Variants of a minibinder against integration host factor subunit beta

The target is bacterial integration host factor subunit beta: MNKSDIVKSLLSKNNKYTVSEIENIVEIFFNEIEKSLSEEKRIELRGFGSFFTKVREKRIGINPQNGKNIEIDKKIHPKFKMGKILFKKLNPK

The starting minibinder is: SAEAERVRRLRMDLIEVVLEQLERELEELARNGRPENRKEARYLLAKVRAFLEMVRETFDTASIEETDDMFRIAAALYLMVSMVKASE

Structure prediction before any mutation:
Amino acid sequence: MNKSDIVKSLLSKNNKYTVSEIENIVEIFFNEIEKSLSEEKRIELRGFGSFFTKVREKRIGINPQNGKNIEIDKKIHPKFKMGKILFKKLNPK
Amino acid sequence: SAEAERVRRLRMDLIEVVLEQLERELEELARNGRPENRKEARYLLAKVRAFLEMVRETFDTASIEETDDMFRIAAALYLMVSMVKASE
Repeated sequence: MNKSDIVKSLLSKNNKYTVSEIENIVEIFFNEIEKSLSEEKRIELRGFGSFFTKVREKRIGINPQNGKNIEIDKKIHPKFKMGKILFKKLNPK
Repeated sequence: SAEAERVRRLRMDLIEVVLEQLERELEELARNGRPENRKEARYLLAKVRAFLEMVRETFDTASIEETDDMFRIAAALYLMVSMVKASE
């Protein structure tokens, strides 16, 4: 799914927005994705839960089979924790 | 104001569109993706479905401030799905 796919879907879903409005909000959305790639973030939404990302930095490790140095690549680890209120909604008495 | 409400609704529409597309992509990955990715795809699918349900339930009542947080969560989910797709 890319930027143009989202623009087309929004246009087809609702005719009351201008193309300019749609393009602008989609651009803002993709800028937020770019920020998430570069930053550790924590987002809390009441009643739903919290979302956060961790960035693990590139490191030098040792290959246990041959003792040679290897580069361990930087990784982004998104995590989600479901909130108590959302859990109750999905599992009613 | 009317303009703030228009912005709020546009954000909610965008979030819903993104989540619906992520749901479809995750359903495909869970059924037909590489075996090593199917467990992650099912995990993310459950999260996307739960969030989509909340978005639909609060579509008319979420404050513009709440839509900022929902926007960020949708962006993070988009990123997580993109990472699974990249490992295909």

All structures and binding outcomes described here are computed predictions rather than measurements.

The first variant combines Q21G and K47I, and the prediction is a gain in binding over the start. Binder Lys47 rests against target Phe80, whereas Ile47 meets both Phe80 and Phe48, and a branched hydrocarbon plausibly suits these rings better than a charged side chain. Binder Gly21 gives up most of the glutamine's contact with target Met1. Neither edit is tested alone, and both pass into the parent, the best design so far.

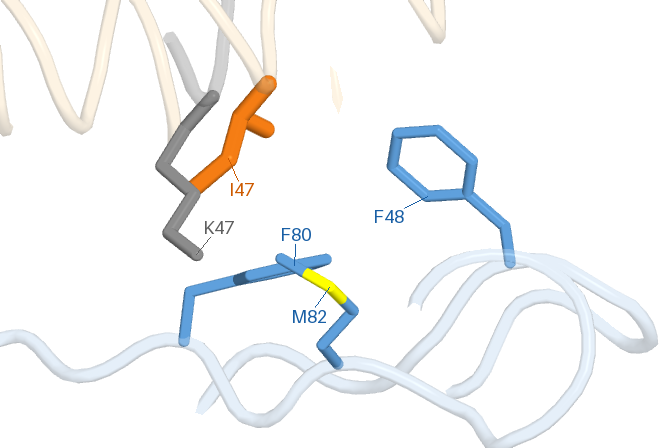
K47I beside target Phe48 and Phe80, with the old side chain gray, the new one orange and target residues blue. Each close-up shows one of several predicted models, with close polar atoms joined by dashes; the description keeps to bonds found in a majority of the models.

With A50L and Y78V, the interface is predicted to bind worse than the parent's. Binder Leu50 makes firmer contact with target Phe48 and Leu90. Binder Val78, however, keeps only target Phe29 and Ile33, losing the tyrosine's contacts with Met1 and Phe30 and its hydrogen bond to the Met1 backbone. These losses probably outweigh the added packing, and both edits are dropped.

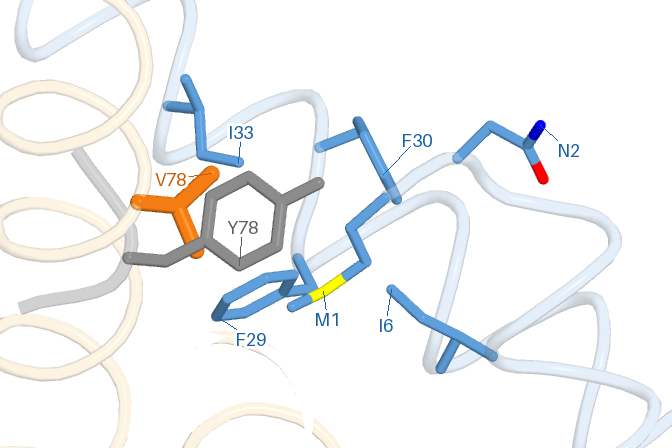
Y78V among target Met1, Phe29, Phe30 and Ile33.

The F51Y and F71Y variant is expected to lose affinity. Binder Tyr51 retains target Leu45 and Phe48, but binder Tyr71 loses target Ile25, and binder Met54 leaves target Phe48. Each edit brings a hydroxyl into nonpolar surroundings, where it may shed water without finding a hydrogen-bond partner. The parent stands.

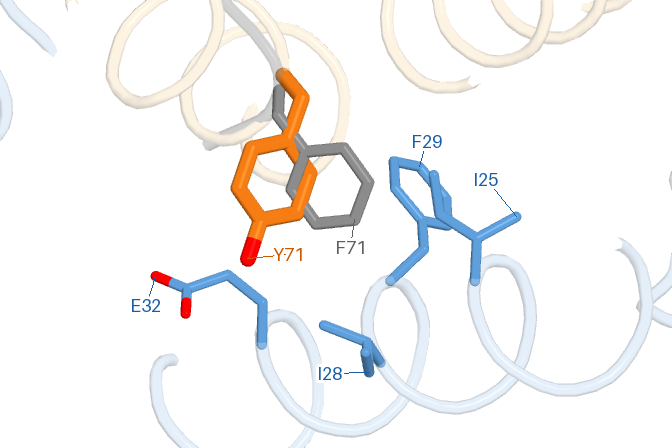
F71Y beside target Ile25, Ile28 and Phe29.

For R11K with A76M, the computed result is a gain in binding. Binder Lys11 touches target Ile25, as the arginine does. At binder position 76, alanine reaches only target Phe51, while methionine extends across the strand residues Phe51, Phe52, Thr53 and Pro78. A flexible nonpolar chain filling unused space is the likelier source of the gain, and both edits enter the parent.

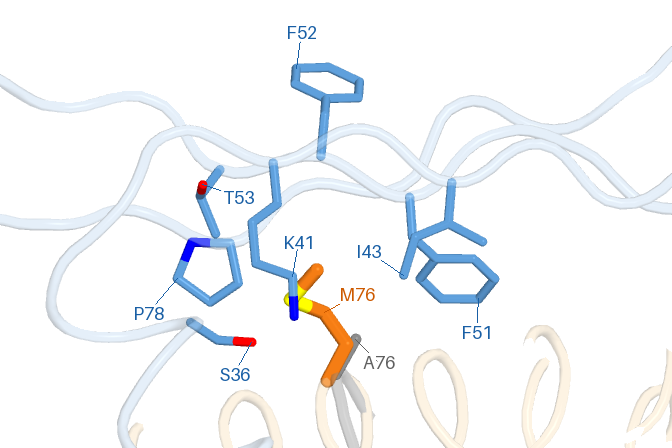
A76M with target Phe51, Phe52, Thr53 and Pro78.

With L14F and A74I, the modelled interface binds worse. Binder Phe14 keeps the leucine's partners and adds target Ile6, while binder Ile74 meets target Phe29, as the alanine does. Elsewhere, binder Arg6 and Phe71 lose contact with target Tyr17 and Glu32, respectively. Enlarging two side chains beside the same ring may crowd it, although the contacts do not establish this. Neither edit is kept.

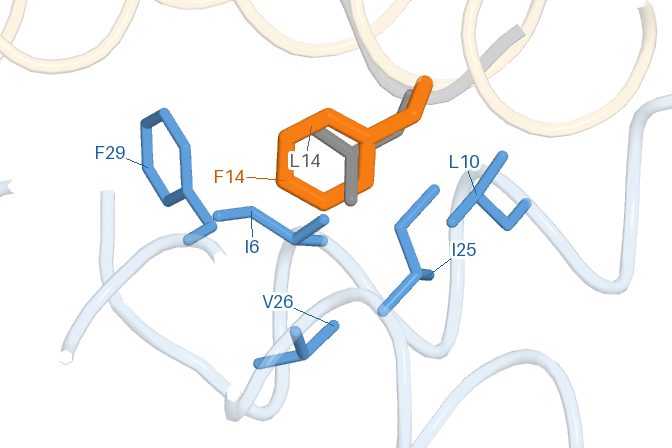
L14F among target Ile6, Leu10, Ile25, Val26 and Phe29.

The I47D and L77F variant is predicted to lose affinity. Binder Asp47 leaves target Phe48 and only grazes Phe80 and Met82, and binder residue 77 switches from target Phe51 to Phe80. Binder Ala50 and Phe51 also lose nonpolar contacts. A carboxylate is costly to bury against aromatic rings, which makes I47D the more likely cause. The parent is unchanged.

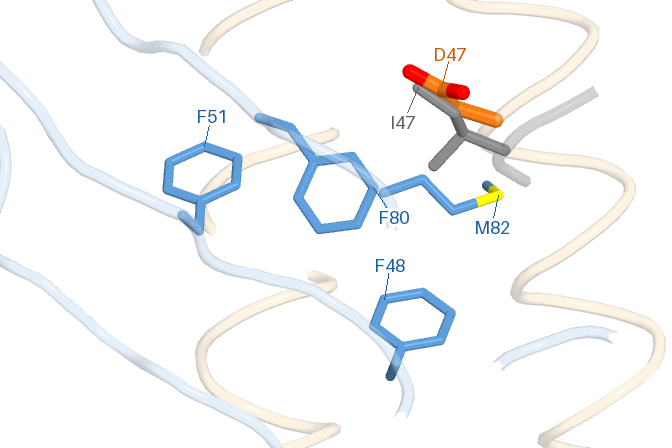
I47D near target Phe48, Phe80 and Met82.

For R6W with L22V, the prediction is essentially no change in binding. Binder Trp6 stays against target Lys16 and Tyr17 and hydrogen-bonds to Glu21, perhaps compensating for the arginine's salt bridge to Glu21 and bond to the Lys16 backbone. The shorter binder Val22 largely withdraws from target Met1. Neither edit is carried forward.

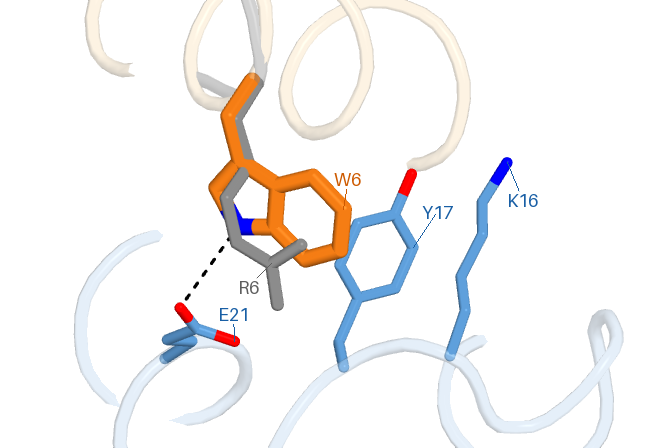
R6W beside target Lys16, Tyr17 and Glu21.

With R9P, D13A, L14P and A74D, the binder is predicted to bind far worse. The model cannot place it reliably, so any explanation rests on the parent's structure. Two prolines probably disrupt the binder's first helix, Ala13 cannot make the aspartate's hydrogen bonds to target Asn14 and Tyr17, and binder Asp74 would put a charge against target Phe29. The variant is discarded.

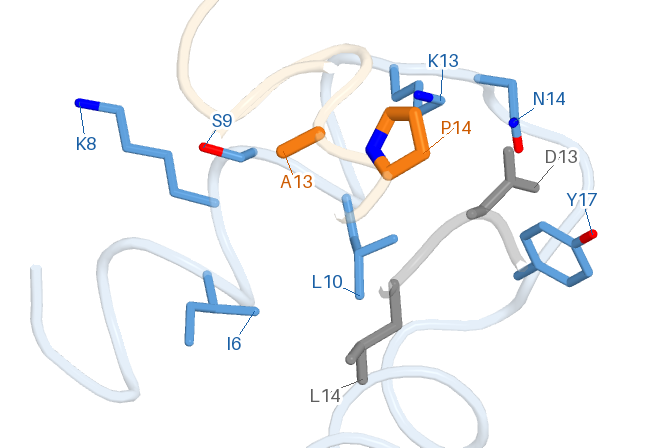
L14P and D13A laid onto the parent's pose, near target Leu10, Lys13, Asn14 and Tyr17.

The variant carrying R9E, E25M, M80E and M83R is expected to lose affinity. Binder Glu80 keeps target Pro78 but loses Phe51 and Lys79, and binder Arg83 trades target Pro78 for a hydrogen bond to the Ile76 backbone. Binder Met25 forfeits the bond to the backbone of target Met1, while position 9 remains peripheral. Reduced nonpolar cover over the target's strands may explain part of the loss, and the parent is retained.

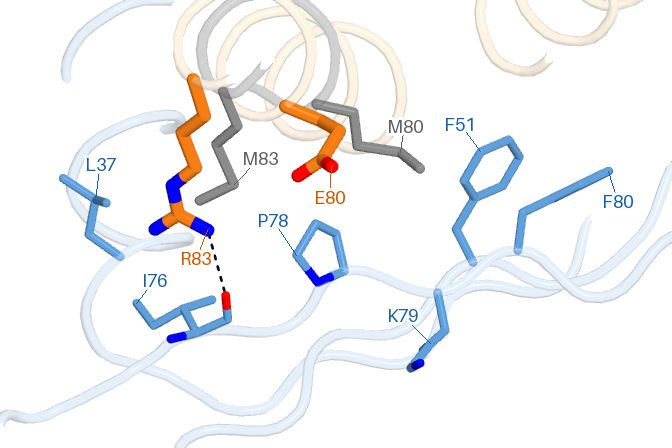
M80E and M83R with target Phe51, Ile76, Pro78 and Lys79.

For A30I, L52K, D69R and I73A together, the prediction is a gain in binding. Binder positions 30 and 52 make no lasting target contact before or after, and position 69 stays against target Ile43. Binder Ala73 releases target Ile43 but keeps Leu45 and Phe51, and the binder's own Phe51 now reaches target Phe51. A smaller residue 73 may let the surfaces settle closer, but no edit is isolated. All four join the parent.

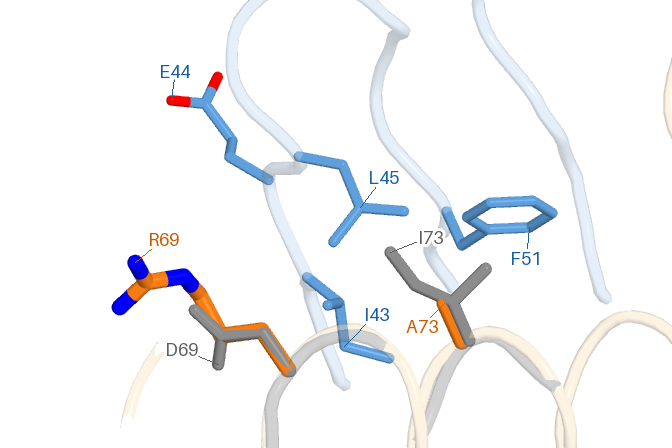
I73A and D69R beside target Ile43, Leu45 and Phe51.

With I47N and M80F, the modelled interface binds far worse. The polar binder Asn47 loses target Phe48, and binder Phe80 exchanges target Phe51 and Lys79 for Thr53. Binder Phe51 and Met76 also part from target Phe51 and Pro78, respectively. A polar amide and a rigid ring appear to unsettle the same nonpolar patch together, and both edits are dropped.

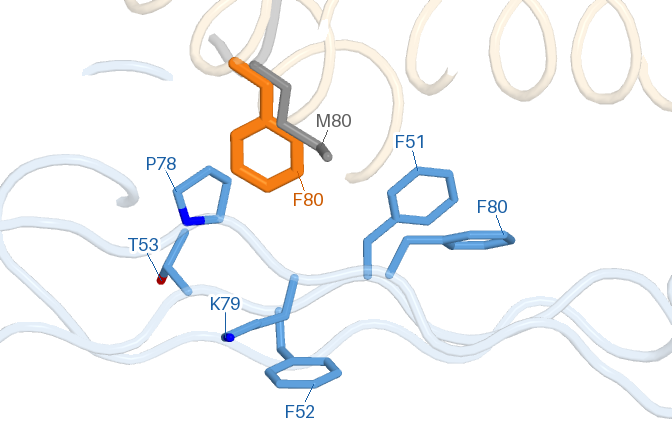
M80F among target Phe51, Thr53, Pro78 and Lys79.

The E3R, R9A, L14F and M54L variant is expected to keep roughly the parent's affinity. Binder positions 3 and 9 have little or no target contact in either form, and Leu54 preserves the contact with target Phe48. Binder Phe14 again adds target Ile6, although binder Val18 loses it. This tolerance suggests that the earlier loss with L14F involves A74I or the pairing. The parent stands.

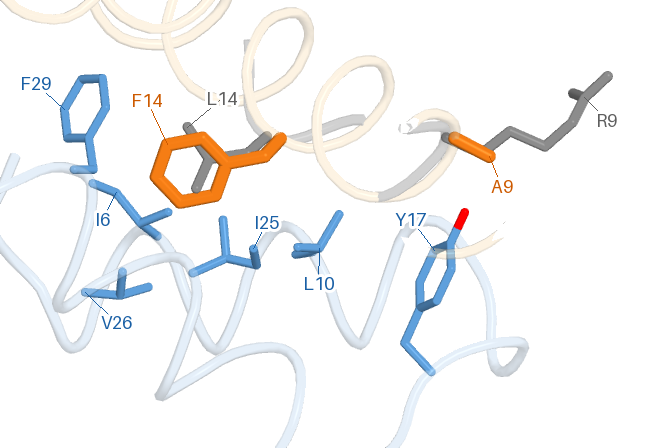
L14F and R9A with target Ile6, Leu10, Tyr17 and Phe29.

For G21R with E25N, computed binding is about unchanged. Binder Arg21 lies against target Met1 and forms a salt bridge with Asp5, while the shortened binder residue 25 loses its hydrogen bond to the target Met1 backbone. Binder Val17 and Val18 both lose target Ile6. These changes may cancel, and the edits are not adopted.

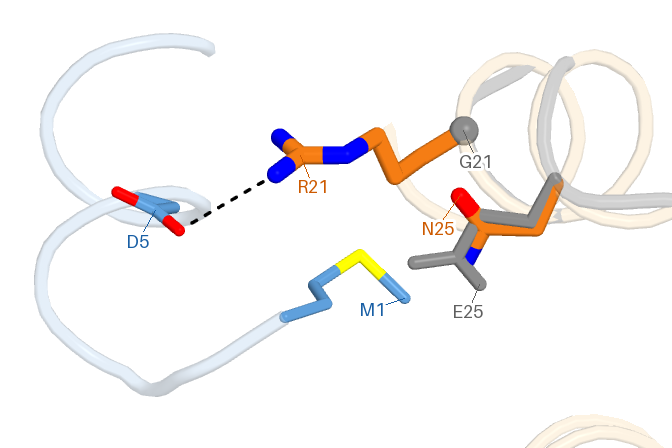
G21R and E25N beside target Met1 and Asp5.

With L14A, Y43K, F51L and M54Q, the interface is predicted to bind much as the parent's does. Binder Ala14 retains only target Leu10, and binder Lys43 loses the tyrosine's hydrogen bond to the backbone of target Phe80. Binder Leu51 keeps target Phe48, which binder Gln54 merely brushes. New contacts arise with target Ile22, Phe51 and Leu86, but they do not clearly explain why so much trimming is tolerated. The parent remains.

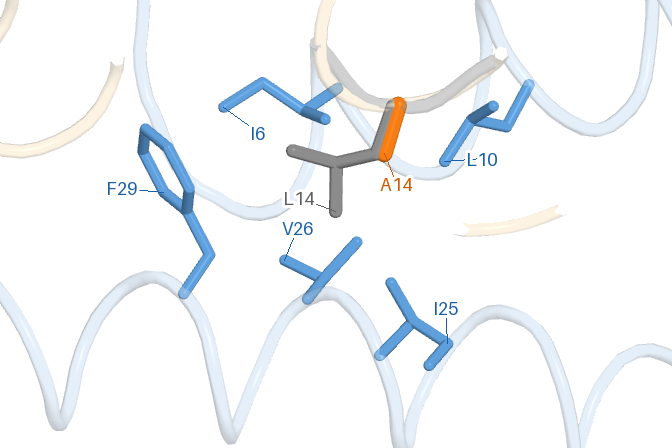
L14A among target Leu10, Ile25, Val26 and Phe29.

The R6K, V17I, Y43V and E53Q variant is expected to hold about the same affinity. Binder Lys6 preserves the salt bridge to target Glu21, and binder Ile17 keeps target Ser9, Leu10 and Lys13 while losing Ile6. Binder Val43 and Gln53 give up polar links to target Phe80 and Lys89, which may be worth little where water competes for them. No edit is kept.

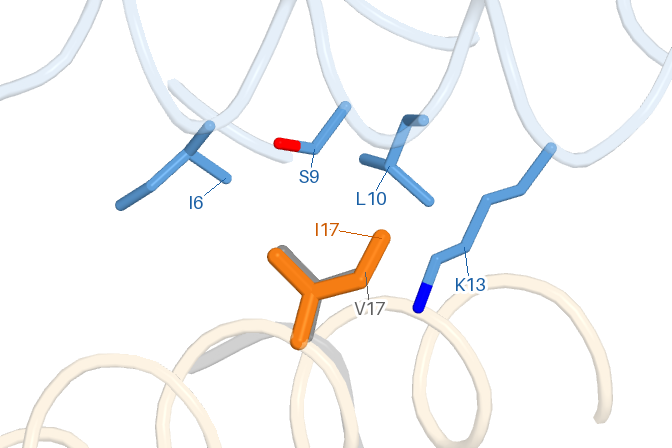
V17I beside target Ile6, Ser9, Leu10 and Lys13.

For R9A, Y43R, R69Q and M83Q, the prediction is no appreciable change in binding. Each new residue keeps its predecessor's target partner: binder Ala9 grazes Tyr17, binder Arg43 bonds to the Phe80 backbone, and binder Gln69 and Gln83 meet Ile43 and Pro78, respectively. A positive charge at binder position 69 therefore seems dispensable. The parent is again retained.

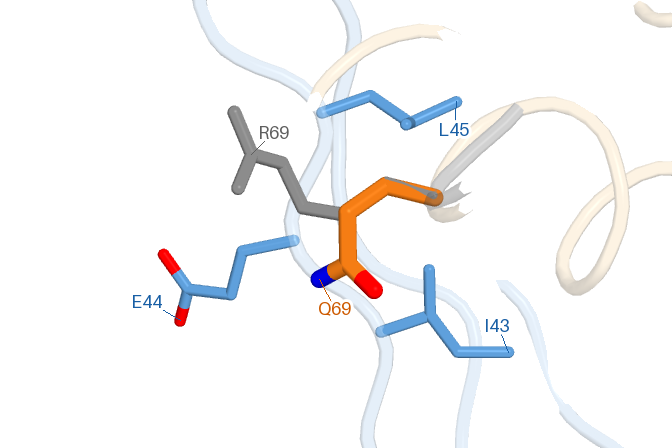
R69Q near target Ile43, Glu44 and Leu45.

With Y43K and A73F, the modelled interface binds worse. Binder Lys43 loses the bond to target Phe80, as it does in an earlier neutral variant. Binder Phe73 adds target Phe48 and Phe80, but the contact between binder Phe51 and target Phe51 disappears. The ring may wedge apart surfaces that alanine lets close, despite touching more residues itself. Both edits are dropped.

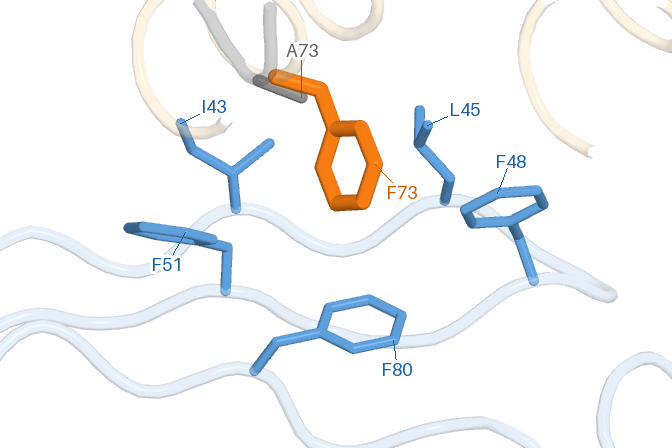
A73F among target Leu45, Phe48, Phe51 and Phe80.

The best design overall is thus the tenth variant, which carries R11K, Q21G, A30I, K47I, L52K, D69R, I73A and A76M and is predicted to bind far better than the start.

Its sequence is: SAEAERVRRLKMDLIEVVLEGLERELEELIRNGRPENRKEARYLLAIVRAFKEMVRETFDTASIEETDRMFRAAAMLYLMVSMVKASE

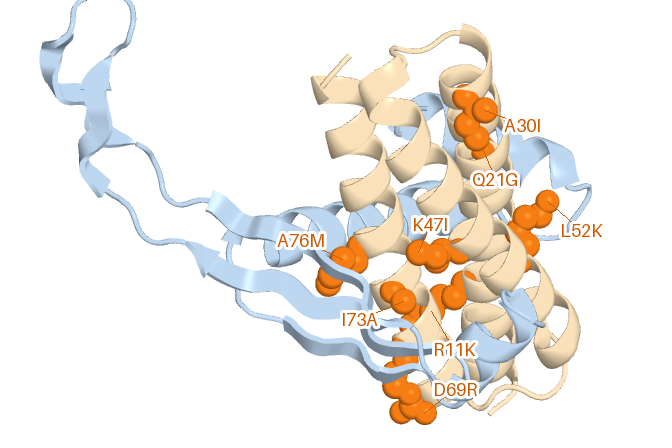
The final complex, with the target pale blue, the binder pale orange and side chains that differ from the start as orange spheres.

The predictions favor a binder that covers two nonpolar surfaces of this target, although the grouped edits make each positional preference an inference. Against the target's strands, around Phe48, Phe51, Pro78 and Phe80, they favor a branched hydrophobic residue at binder position 47, flexible methionines at 76 and 80, and a small residue at 73. Against the target's helices, around Ile25 and Phe29, they favor an unbroken first binder helix, phenylalanine at 71, alanine at 74 and a tyrosine at 78 that reaches the backbone of target Met1.

Binder positions 6, 43, 53, 54, 69 and 83 accept substitutions with little predicted effect, and position 14 accommodates both alanine and phenylalanine in some combinations. The predictions disfavor polar or charged residues at 47, a charge or rigid ring at 80, added bulk at 73 or 74, shortening of 78, paired hydroxyls at 51 and 71, and prolines within the first helix. Overall, they reward nonpolar side chains sized to the available space more consistently than additional polar contacts at the rim.